Interviewer: The target is a bacterial single-stranded DNA-binding protein: MNNCINLTGRLVEDPEIKKISERARVCNFTLASQRDRKGEDGKYTADFIECVLLNTFADKFVTYARKGDLIQVIGRLETTISKKSEYSRKYYKVHCDKWYLLNSASGSEPQLTEEEAEK

The starting binder is a nanobody: QVQLQESGGGLVQPGGSLRLSCAASGDISRFDTMGWYRQSPGKQRELVATIFSDGVSGHVYSVKGRFTISRENAKNAWYLQMNSLKPEDTGVYYCHAVDKNYRRSWGQGTQVTVSS

A model of the two together, with the target as the first chain:
């Protein structure tokens, strides 16, 4: 089924890896994706888009990406349901298959083959 | 080392408004990002809003439409306008900035309490 998100934005926080089991790791991160039009005050705004990377892709991402870096992701839009503080709340996240560091002081880019080797 | 100082916190009733200010001891044009974090009791500190050096800004979903971040380079300050405040907005609010060398600056925090 067609479900493809291709998006570019700036990383709003330094990414952190979290273990979810002995073998599974996750990086939840947010991209600020700038809108194309200025608002009434002459300023551009950005949408904060929630993204997730898993395992080796998450490991590599937290090694190379820093707050403010320009990141491109390719993935799927998936729903997540949270039942924490209120009634269940639906969240949408980009579950990333690929990521690219487009403009970083570190000058490093992810390798696509590394991405496939982990699957 | 740039020092940051928050002001404008306080006690307000639900539905009320507050405007937080972050005053920097130096020129804020050196920062790539400026922002606001908050920490509710018993929770981890979380991002609320960010403004980048080019003036592009954004907010987390829970405060979008209610909070607005802005800056004034001439005054070496940035602001968080908080409208339609809810009890869940209660916490300590910190201003934060990161320069081009990834050097971080934090304020000491200002308490915001939303209660009847």
């Amino acid at each position: 089924m067609n479900n493809c998100i291709n998006l570019t934005g700036r990383l709003v926080e330094d990414p952190e890896i979290k273990k979810i089991s002995e073998r599974a790791r996750v990086c939840n991160f947010t991209l600020a994706s700038q809108r194309d039009r200025k608002g009434e005050d002459g300023k551009y705004t950005a949408d904060f888009i929630e993204c997730v990377l898993l395992n080796t892709f998450a490991d590599k991402f937290v090694t190379y990406a820093r707050k403010g870096d320009l990141i491109q992701v390719i993935g799927r839009l998936e729903t997540t349901i949270s039942k924490k503080s209120e009634y269940s709340r639906k969240y949408y996240k980009v579950h990333c298959d690929k990521w690219y560091l487009l403009n970083s002081a570190s000058g490093s880019e992810p390798q696509l083959t590394e991405e496939e080797a982990e699957k | 080392q740039v020092q940051l100082q928050e002001s404008g916190g306080g006690l307000v009733q639900p539905g009320g408004s507050l405007r937080l200010s972050c005053a920097a001891s130096g020129d804020i044009s050196r920062f790539d990002t400026m922002g606001w974090y908050r920490q509710s009791p018993g929770k981890q500190r979380e991002l609320v809003a960010t403004i980048f050096s080019d003036g592009v800004s954004g907010h987390v979903y829970s405060v979008k439409g209610r909070f607005t971040i802005s800056r004034e380079n001439a005054k070496n300050a940035w602001y968080l306008q908080m409208n339609s405040l809810k009890p869940e907005d209660t916490g300590v609010y910190y201003c934060h900035a990161v320069d081009k060398n990834y050097r971080r600056s934090w304020g000491q925090g200002t308490q915001v309490t939303v209660s009847s």

Where do they meet?

Designer: On target strands carrying Arg10, Ala32, Phe48 and Asp69, and loops carrying Val12, Glu13, Arg66, Lys67 and Ala105. The structures and binding changes here are all computed, not measured. Numbering runs sequentially along each chain rather than by an antibody scheme, and edited residues are always the binder's.

Interviewer: Take serine in place of Thr50, a CDR2 residue that grazes target Val12 and Phe48.

Designer: Predicted affinity falls sharply, and the mutant has no reliable pose. Serine lacks threonine's methyl group, which may matter beside these nonpolar residues.

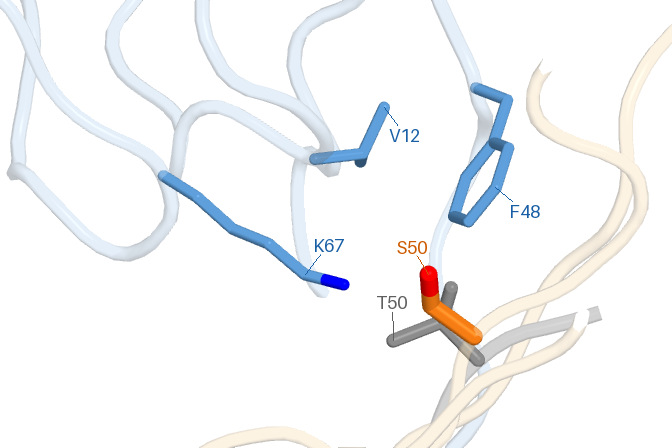
Serine in place of Thr50 near Val12, Phe48 and Lys67, with the old side chain gray, the new one orange and target residues blue. Throughout, dashed lines are the polar contacts of just the one model drawn; the text follows the consensus of the predictions, so the two can differ.

Interviewer: What about glutamate in place of Asp54, with isoleucine in place of Tyr102? Asp54 in CDR2 forms a salt bridge with target Arg10. Tyr102 in CDR3 lies against target Arg66 and Ala105 and hydrogen-bonds to Asp69.

Designer: There is a large fall in predicted affinity, with no trustworthy placement. Glutamate keeps the charge but reaches further, while isoleucine gives up both ring and hydroxyl. Either could be responsible.

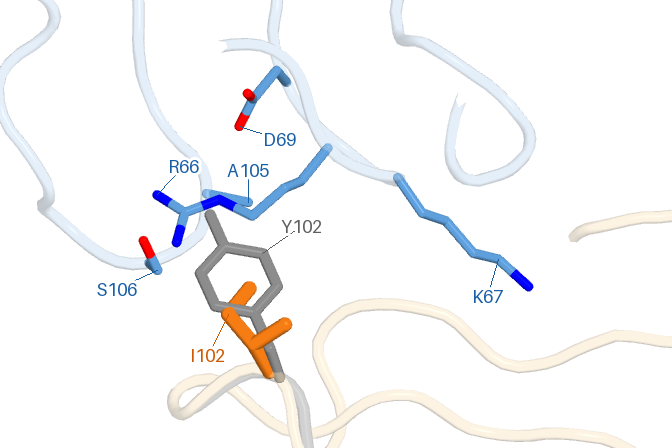
Isoleucine in place of Tyr102, near target Arg66, Asp69 and Ala105.

Interviewer: And leucine in place of Asp32, with isoleucine in place of His59? Asp32 in CDR1 has no lasting contact, and His59 in CDR2 only brushes target Phe48.

Designer: Predicted affinity rises sharply, making this the running best. Yet Leu32 finds no stable partner and Ile59 still only brushes Phe48, so the contacts don't explain the gain.

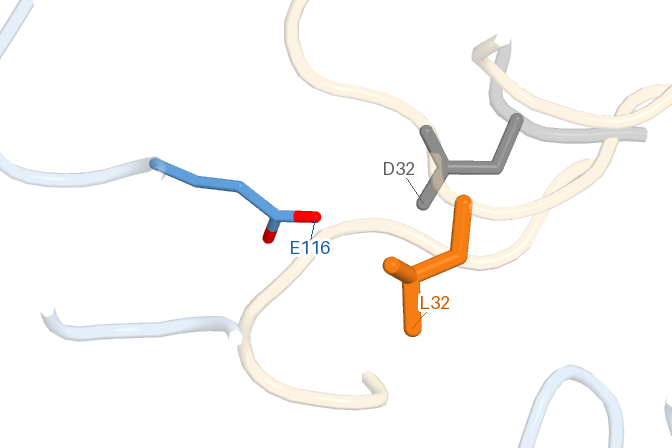
Leucine in place of Asp32, with target Glu116.

Interviewer: Then glutamine in place of that Leu32, and glutamate in place of His96, a CDR3 residue that touches and hydrogen-bonds to target Lys67?

Designer: Predicted affinity rises, and both edits join the running best. Gln32 hydrogen-bonds to the backbone of target Lys67 and rests on Gly68, while Glu96 forms a salt bridge with Lys67. Binder Arg104 also switches its salt bridge from target Asp14 to Glu13. Engaging the lysine's backbone and charge plausibly helps, though the edits' shares can't be separated.

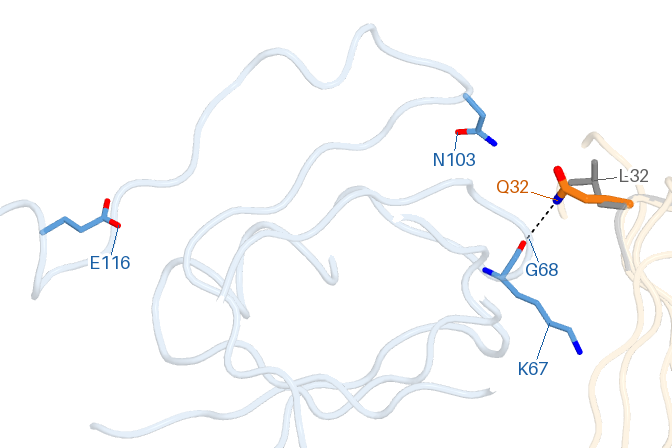
Glutamine in place of Leu32, near target Lys67 and Gly68.

Interviewer: Consider aspartate in place of Thr50, which now grazes target Lys67, and tryptophan in place of Tyr102, which touches target Arg66 and bonds to Asp69.

Designer: Predicted affinity falls steeply, and the pose is uncertain. Aspartate may bring charge too near a nonpolar patch, or tryptophan may miss tyrosine's hydrogen bond.

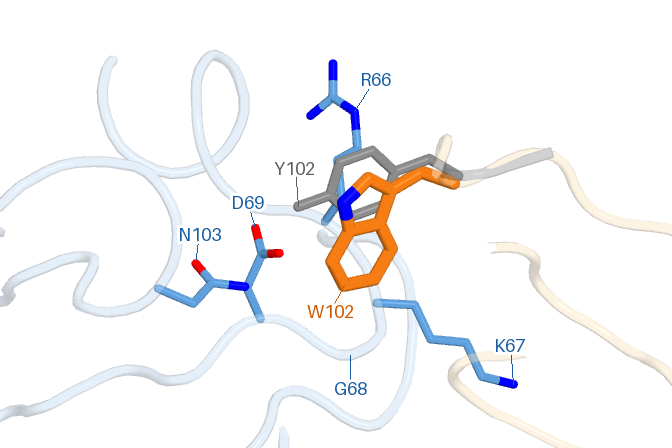
Tryptophan in place of Tyr102, laid onto the earlier pose near target Arg66 and Asp69.

Interviewer: How about tryptophan in place of Ile59, at the edge of target Phe48, with serine in place of that same Tyr102?

Designer: The pair brings a large fall in predicted affinity. Trp59 reaches target Thr45, but Ser102 merely skims Arg66, and binder Gln32 loses its backbone hydrogen bond. Serine's hydroxyl probably cannot reach as far as tyrosine's, though Trp59 may share the blame.

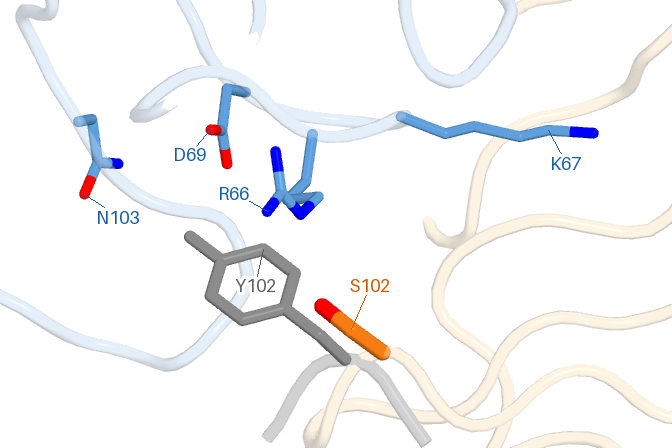
Serine in place of Tyr102, near target Arg66 and Asp69.

Interviewer: Suppose we have asparagine in place of Thr50, beside target Lys67, and tyrosine in place of Phe52, which lies against target Arg10 and Ala32.

Designer: Predicted affinity falls a long way, with no dependable pose. Both edits add polarity around a largely nonpolar surface, which could be costly at either position.

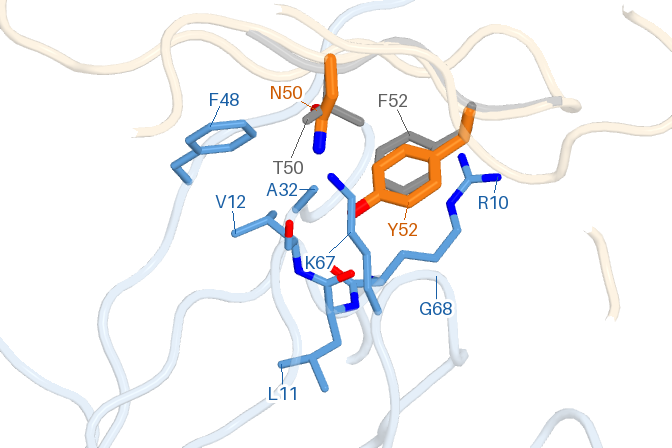
Tyrosine in place of Phe52 and asparagine in place of Thr50, laid onto the earlier pose near target Arg10, Val12, Ala32 and Phe48.

Interviewer: And methionine in place of Thr50, with its slight touch on target Lys67?

Designer: Here predicted affinity rises, and the mutant becomes the running best. Met50 settles against target Val12 and Phe48, while binder Leu47 lets go of Val12. A flexible, nonpolar chain seems to fill space that threonine leaves open.

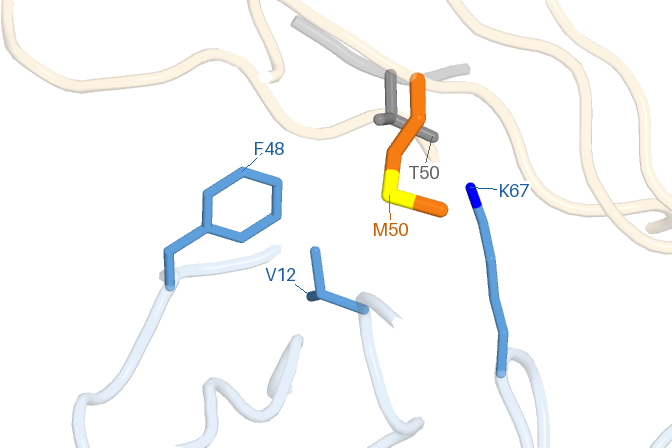
Methionine in place of Thr50, near target Val12, Phe48 and Lys67.

Interviewer: What of threonine in place of Ser57, with histidine in place of Ile59? Ser57 pairs its backbone with target Tyr44 and Ala46, and Ile59 brushes Phe48.

Designer: Predicted affinity holds about level, so the running best stays. The contacts are unchanged too, probably because backbone pairing asks little of this side chain and position 59 is peripheral.

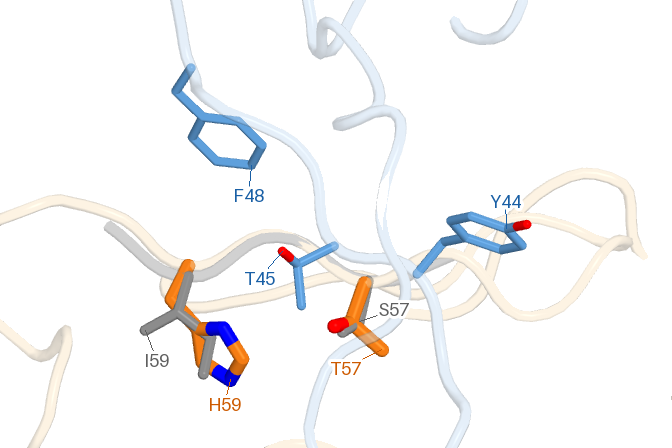
Threonine in place of Ser57 and histidine in place of Ile59, near target Tyr44, Thr45 and Phe48.

Interviewer: Take arginine in place of Met50, which rests on target Val12 and Phe48.

Designer: Predicted affinity falls heavily, and no convincing pose emerges. Length alone is apparently not enough: arginine would put positive charge on a nonpolar patch, close to target Lys67.

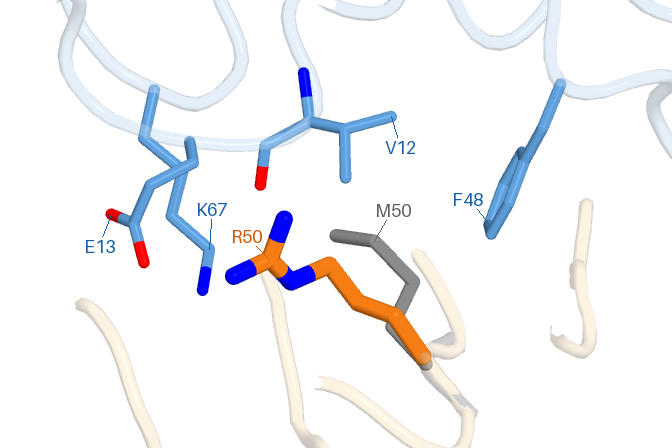
Arginine in place of Met50, laid onto the earlier pose near target Val12, Phe48 and Lys67.

Interviewer: And threonine in place of Glu96, the salt-bridge partner of target Lys67?

Designer: The fall in predicted affinity is large. Thr96 holds no lasting contact, and binder Thr33 and Tyr37 also lose Lys67, although Tyr102 picks it up. Glutamate likely holds the lysine where its neighbours can use it, and threonine seems too short to engage it.

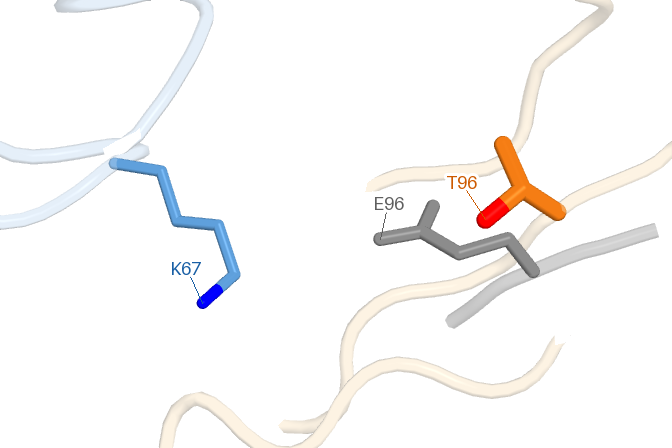
Threonine in place of Glu96, with target Lys67.

Interviewer: What about valine in place of Asp54, paired with target Arg10, and tryptophan in place of Tyr102? The tyrosine now lies against target Arg66, Asp69 and Ala105, hydrogen-bonding to Asp69 and the Ala105 backbone.

Designer: Predicted affinity falls sharply. Val54 touches Arg10 but cannot form a salt bridge. Trp102 lies against target Arg66, Ala105 and Ser106 and bonds to the Lys67 backbone, yet loses Asp69. The new contacts apparently don't repay the lost polar ones.

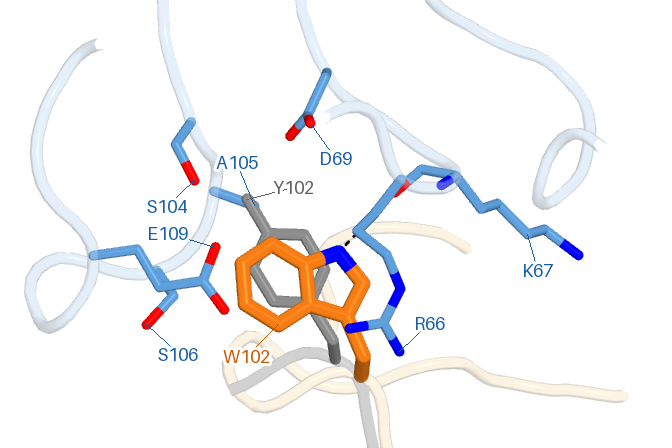
Tryptophan in place of Tyr102, near target Arg66, Lys67, Asp69 and Ala105.

Interviewer: Consider aspartate in place of Val98, which leans on target Lys67 from CDR3, with phenylalanine in place of Tyr102, the partner of target Asp69.

Designer: Predicted affinity falls. Asp98 adds a salt bridge to Lys67, but Phe102 keeps only its packing against target Ala105. The missing hydroxyl may outweigh the new bridge, or another acid near binder Glu96 may itself be unhelpful.

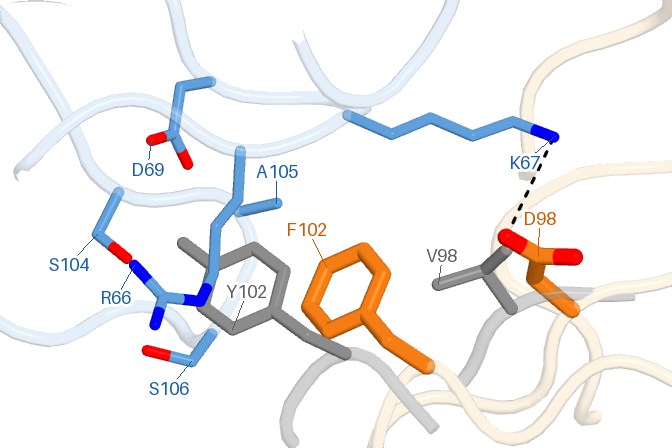
Phenylalanine in place of Tyr102 and aspartate in place of Val98, near target Lys67, Asp69 and Ala105.

Interviewer: And valine in place of Gly58, a CDR2 residue in faint contact with target Ala46 and Phe48?

Designer: It causes a steep fall in predicted affinity. Val58 presses on target Ala32 and Phe48, but binder Met50 shifts from Phe48 toward Lys67, and binder Tyr37 loses its hydrogen bond to target Glu13. The added bulk seems to unsettle the surrounding fit.

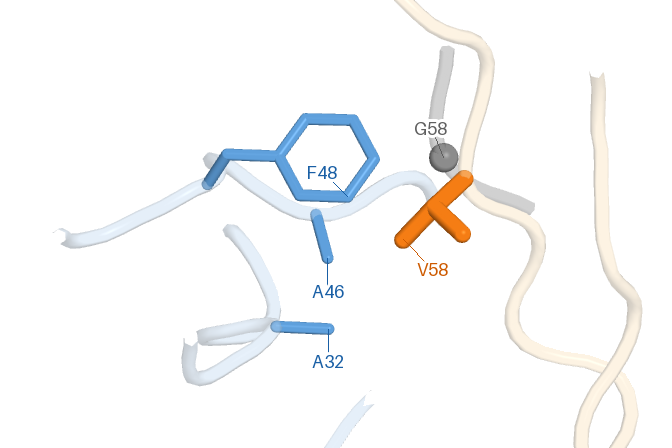
Valine in place of Gly58, near target Ala32, Ala46 and Phe48.

Interviewer: What does asparagine in place of Tyr102 do by itself, where the ring spans target Arg66, Asp69 and Ala105?

Designer: Predicted affinity falls. Asn102 only skims target Arg66, Lys67 and Ser106. It can form hydrogen bonds, but probably lacks the reach to make tyrosine's.

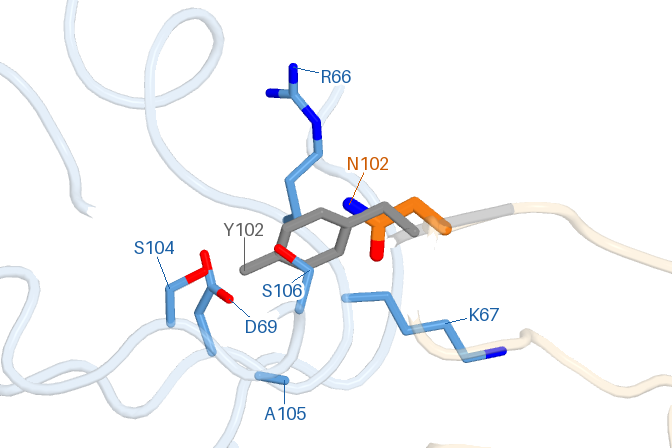
Asparagine in place of Tyr102, near target Arg66, Lys67, Asp69 and Ser106.

Interviewer: Take asparagine in place of Thr33, with aspartate in place of Arg104. Thr33 rests on target Lys67, while Arg104 bridges to target Glu13 despite sitting near Lys67's like charge.

Designer: Predicted affinity falls markedly. Asn33 hardly reaches Lys67 or Gly68, and Asp104 has no stable partner. Removing the repulsion seems not to compensate for the lost bridge and packing.

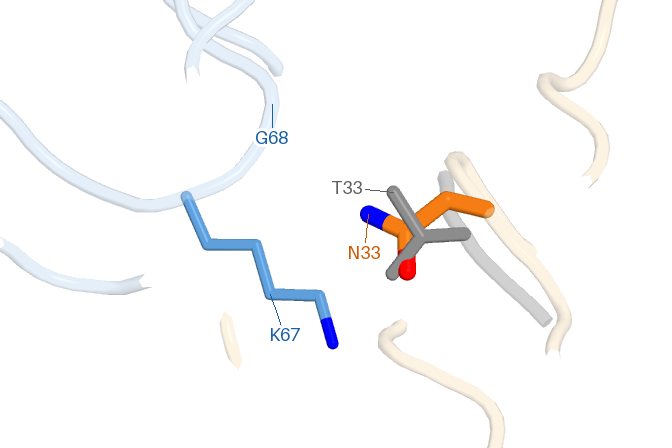
Asparagine in place of Thr33, near target Lys67 and Gly68.

Interviewer: How about isoleucine in place of Phe52, against target Arg10 and Ala32, and arginine in place of Tyr102, bonded to target Asp69?

Designer: Together they make predicted affinity fall. Ile52 keeps both partners, and Arg102 touches target Arg66, bridges to Asp69 and bonds to the Tyr64 backbone. However, binder Asp54 loses target Arg10, and binder Thr33 loses Lys67. Those indirect losses may explain it.

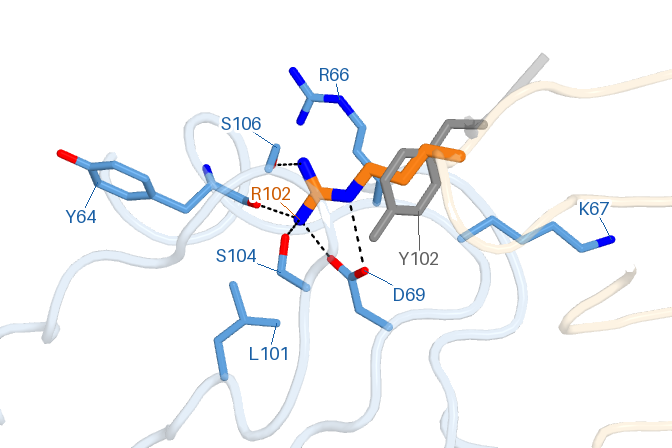
Arginine in place of Tyr102, near target Tyr64, Arg66 and Asp69.

Interviewer: And glycine in place of Tyr102, with its contacts to target Arg66, Asp69 and Ala105?

Designer: Again predicted affinity falls. Only a faint touch on target Ser106 remains, suggesting that tyrosine's packing and hydrogen bonds do contribute.

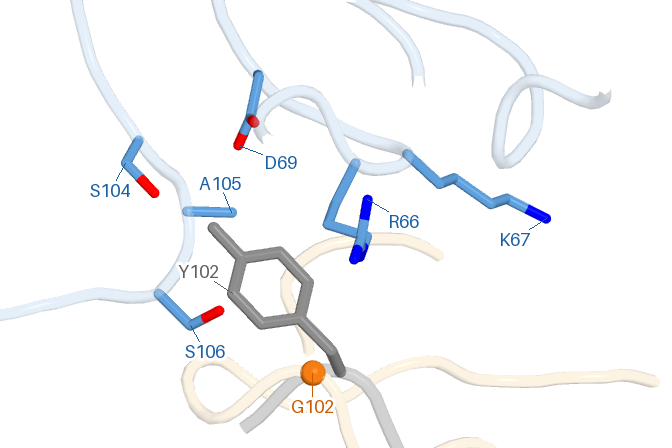
Glycine in place of Tyr102, near target Arg66, Asp69, Ala105 and Ser106.

Interviewer: What about asparagine in place of Gly58, beside target Ala46 and Phe48, with glutamine in place of Arg104, the partner of target Glu13?

Designer: Predicted affinity falls sharply, and the placement is unreliable. Asparagine may crowd position 58, as valine seems to, and neutral glutamine cannot keep the salt bridge.

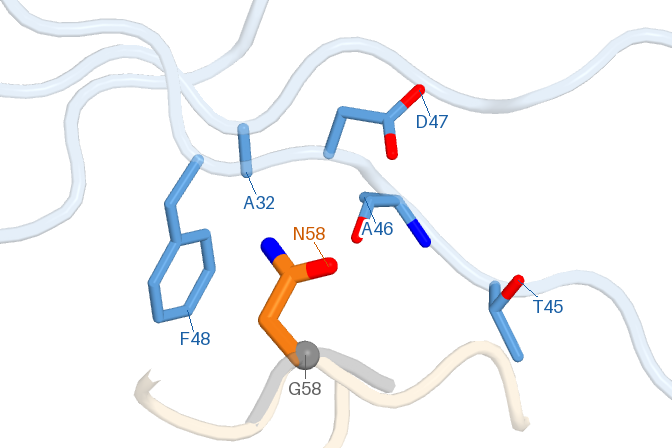
Asparagine in place of Gly58, laid onto the earlier pose near target Ala32, Ala46 and Phe48.

Interviewer: Which design is best overall?

Designer: The one carrying Gln32, Met50, Ile59 and Glu96, with a confidently modelled interface and predicted affinity far above the start: QVQLQESGGGLVQPGGSLRLSCAASGDISRFQTMGWYRQSPGKQRELVAMIFSDGVSGIVYSVKGRFTISRENAKNAWYLQMNSLKPEDTGVYYCEAVDKNYRRSWGQGTQVTVSS

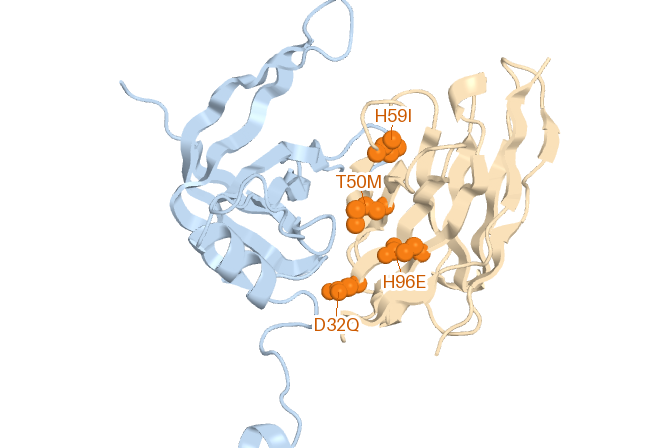
The final complex, with the target pale blue, the binder pale orange and side chains that differ from the start as orange spheres.

Interviewer: So what does this target want from a binder?

Designer: The predictions favor surrounding target Lys67, with binder Glu96 meeting its charge, Tyr37 hydrogen-bonding to it, Thr33 and Val98 alongside, and Gln32 at its backbone. They favor flexible, nonpolar methionine at 50 against target Val12 and Phe48, and tyrosine at 102, offering both a ring and a hydroxyl that reaches target Asp69. Keeping binder Phe52 and Asp54 at target Arg10, and Arg104 at Glu13, also looks sensible, though these change only in paired edits. Position 57 works through its backbone, and 59 appears to accept histidine or isoleucine.

The predictions argue against charge or extra polarity at 50, bulk at Gly58, a short neutral residue at 96 and replacing Tyr102. They also argue against gaining a contact at the cost of those its neighbours already make.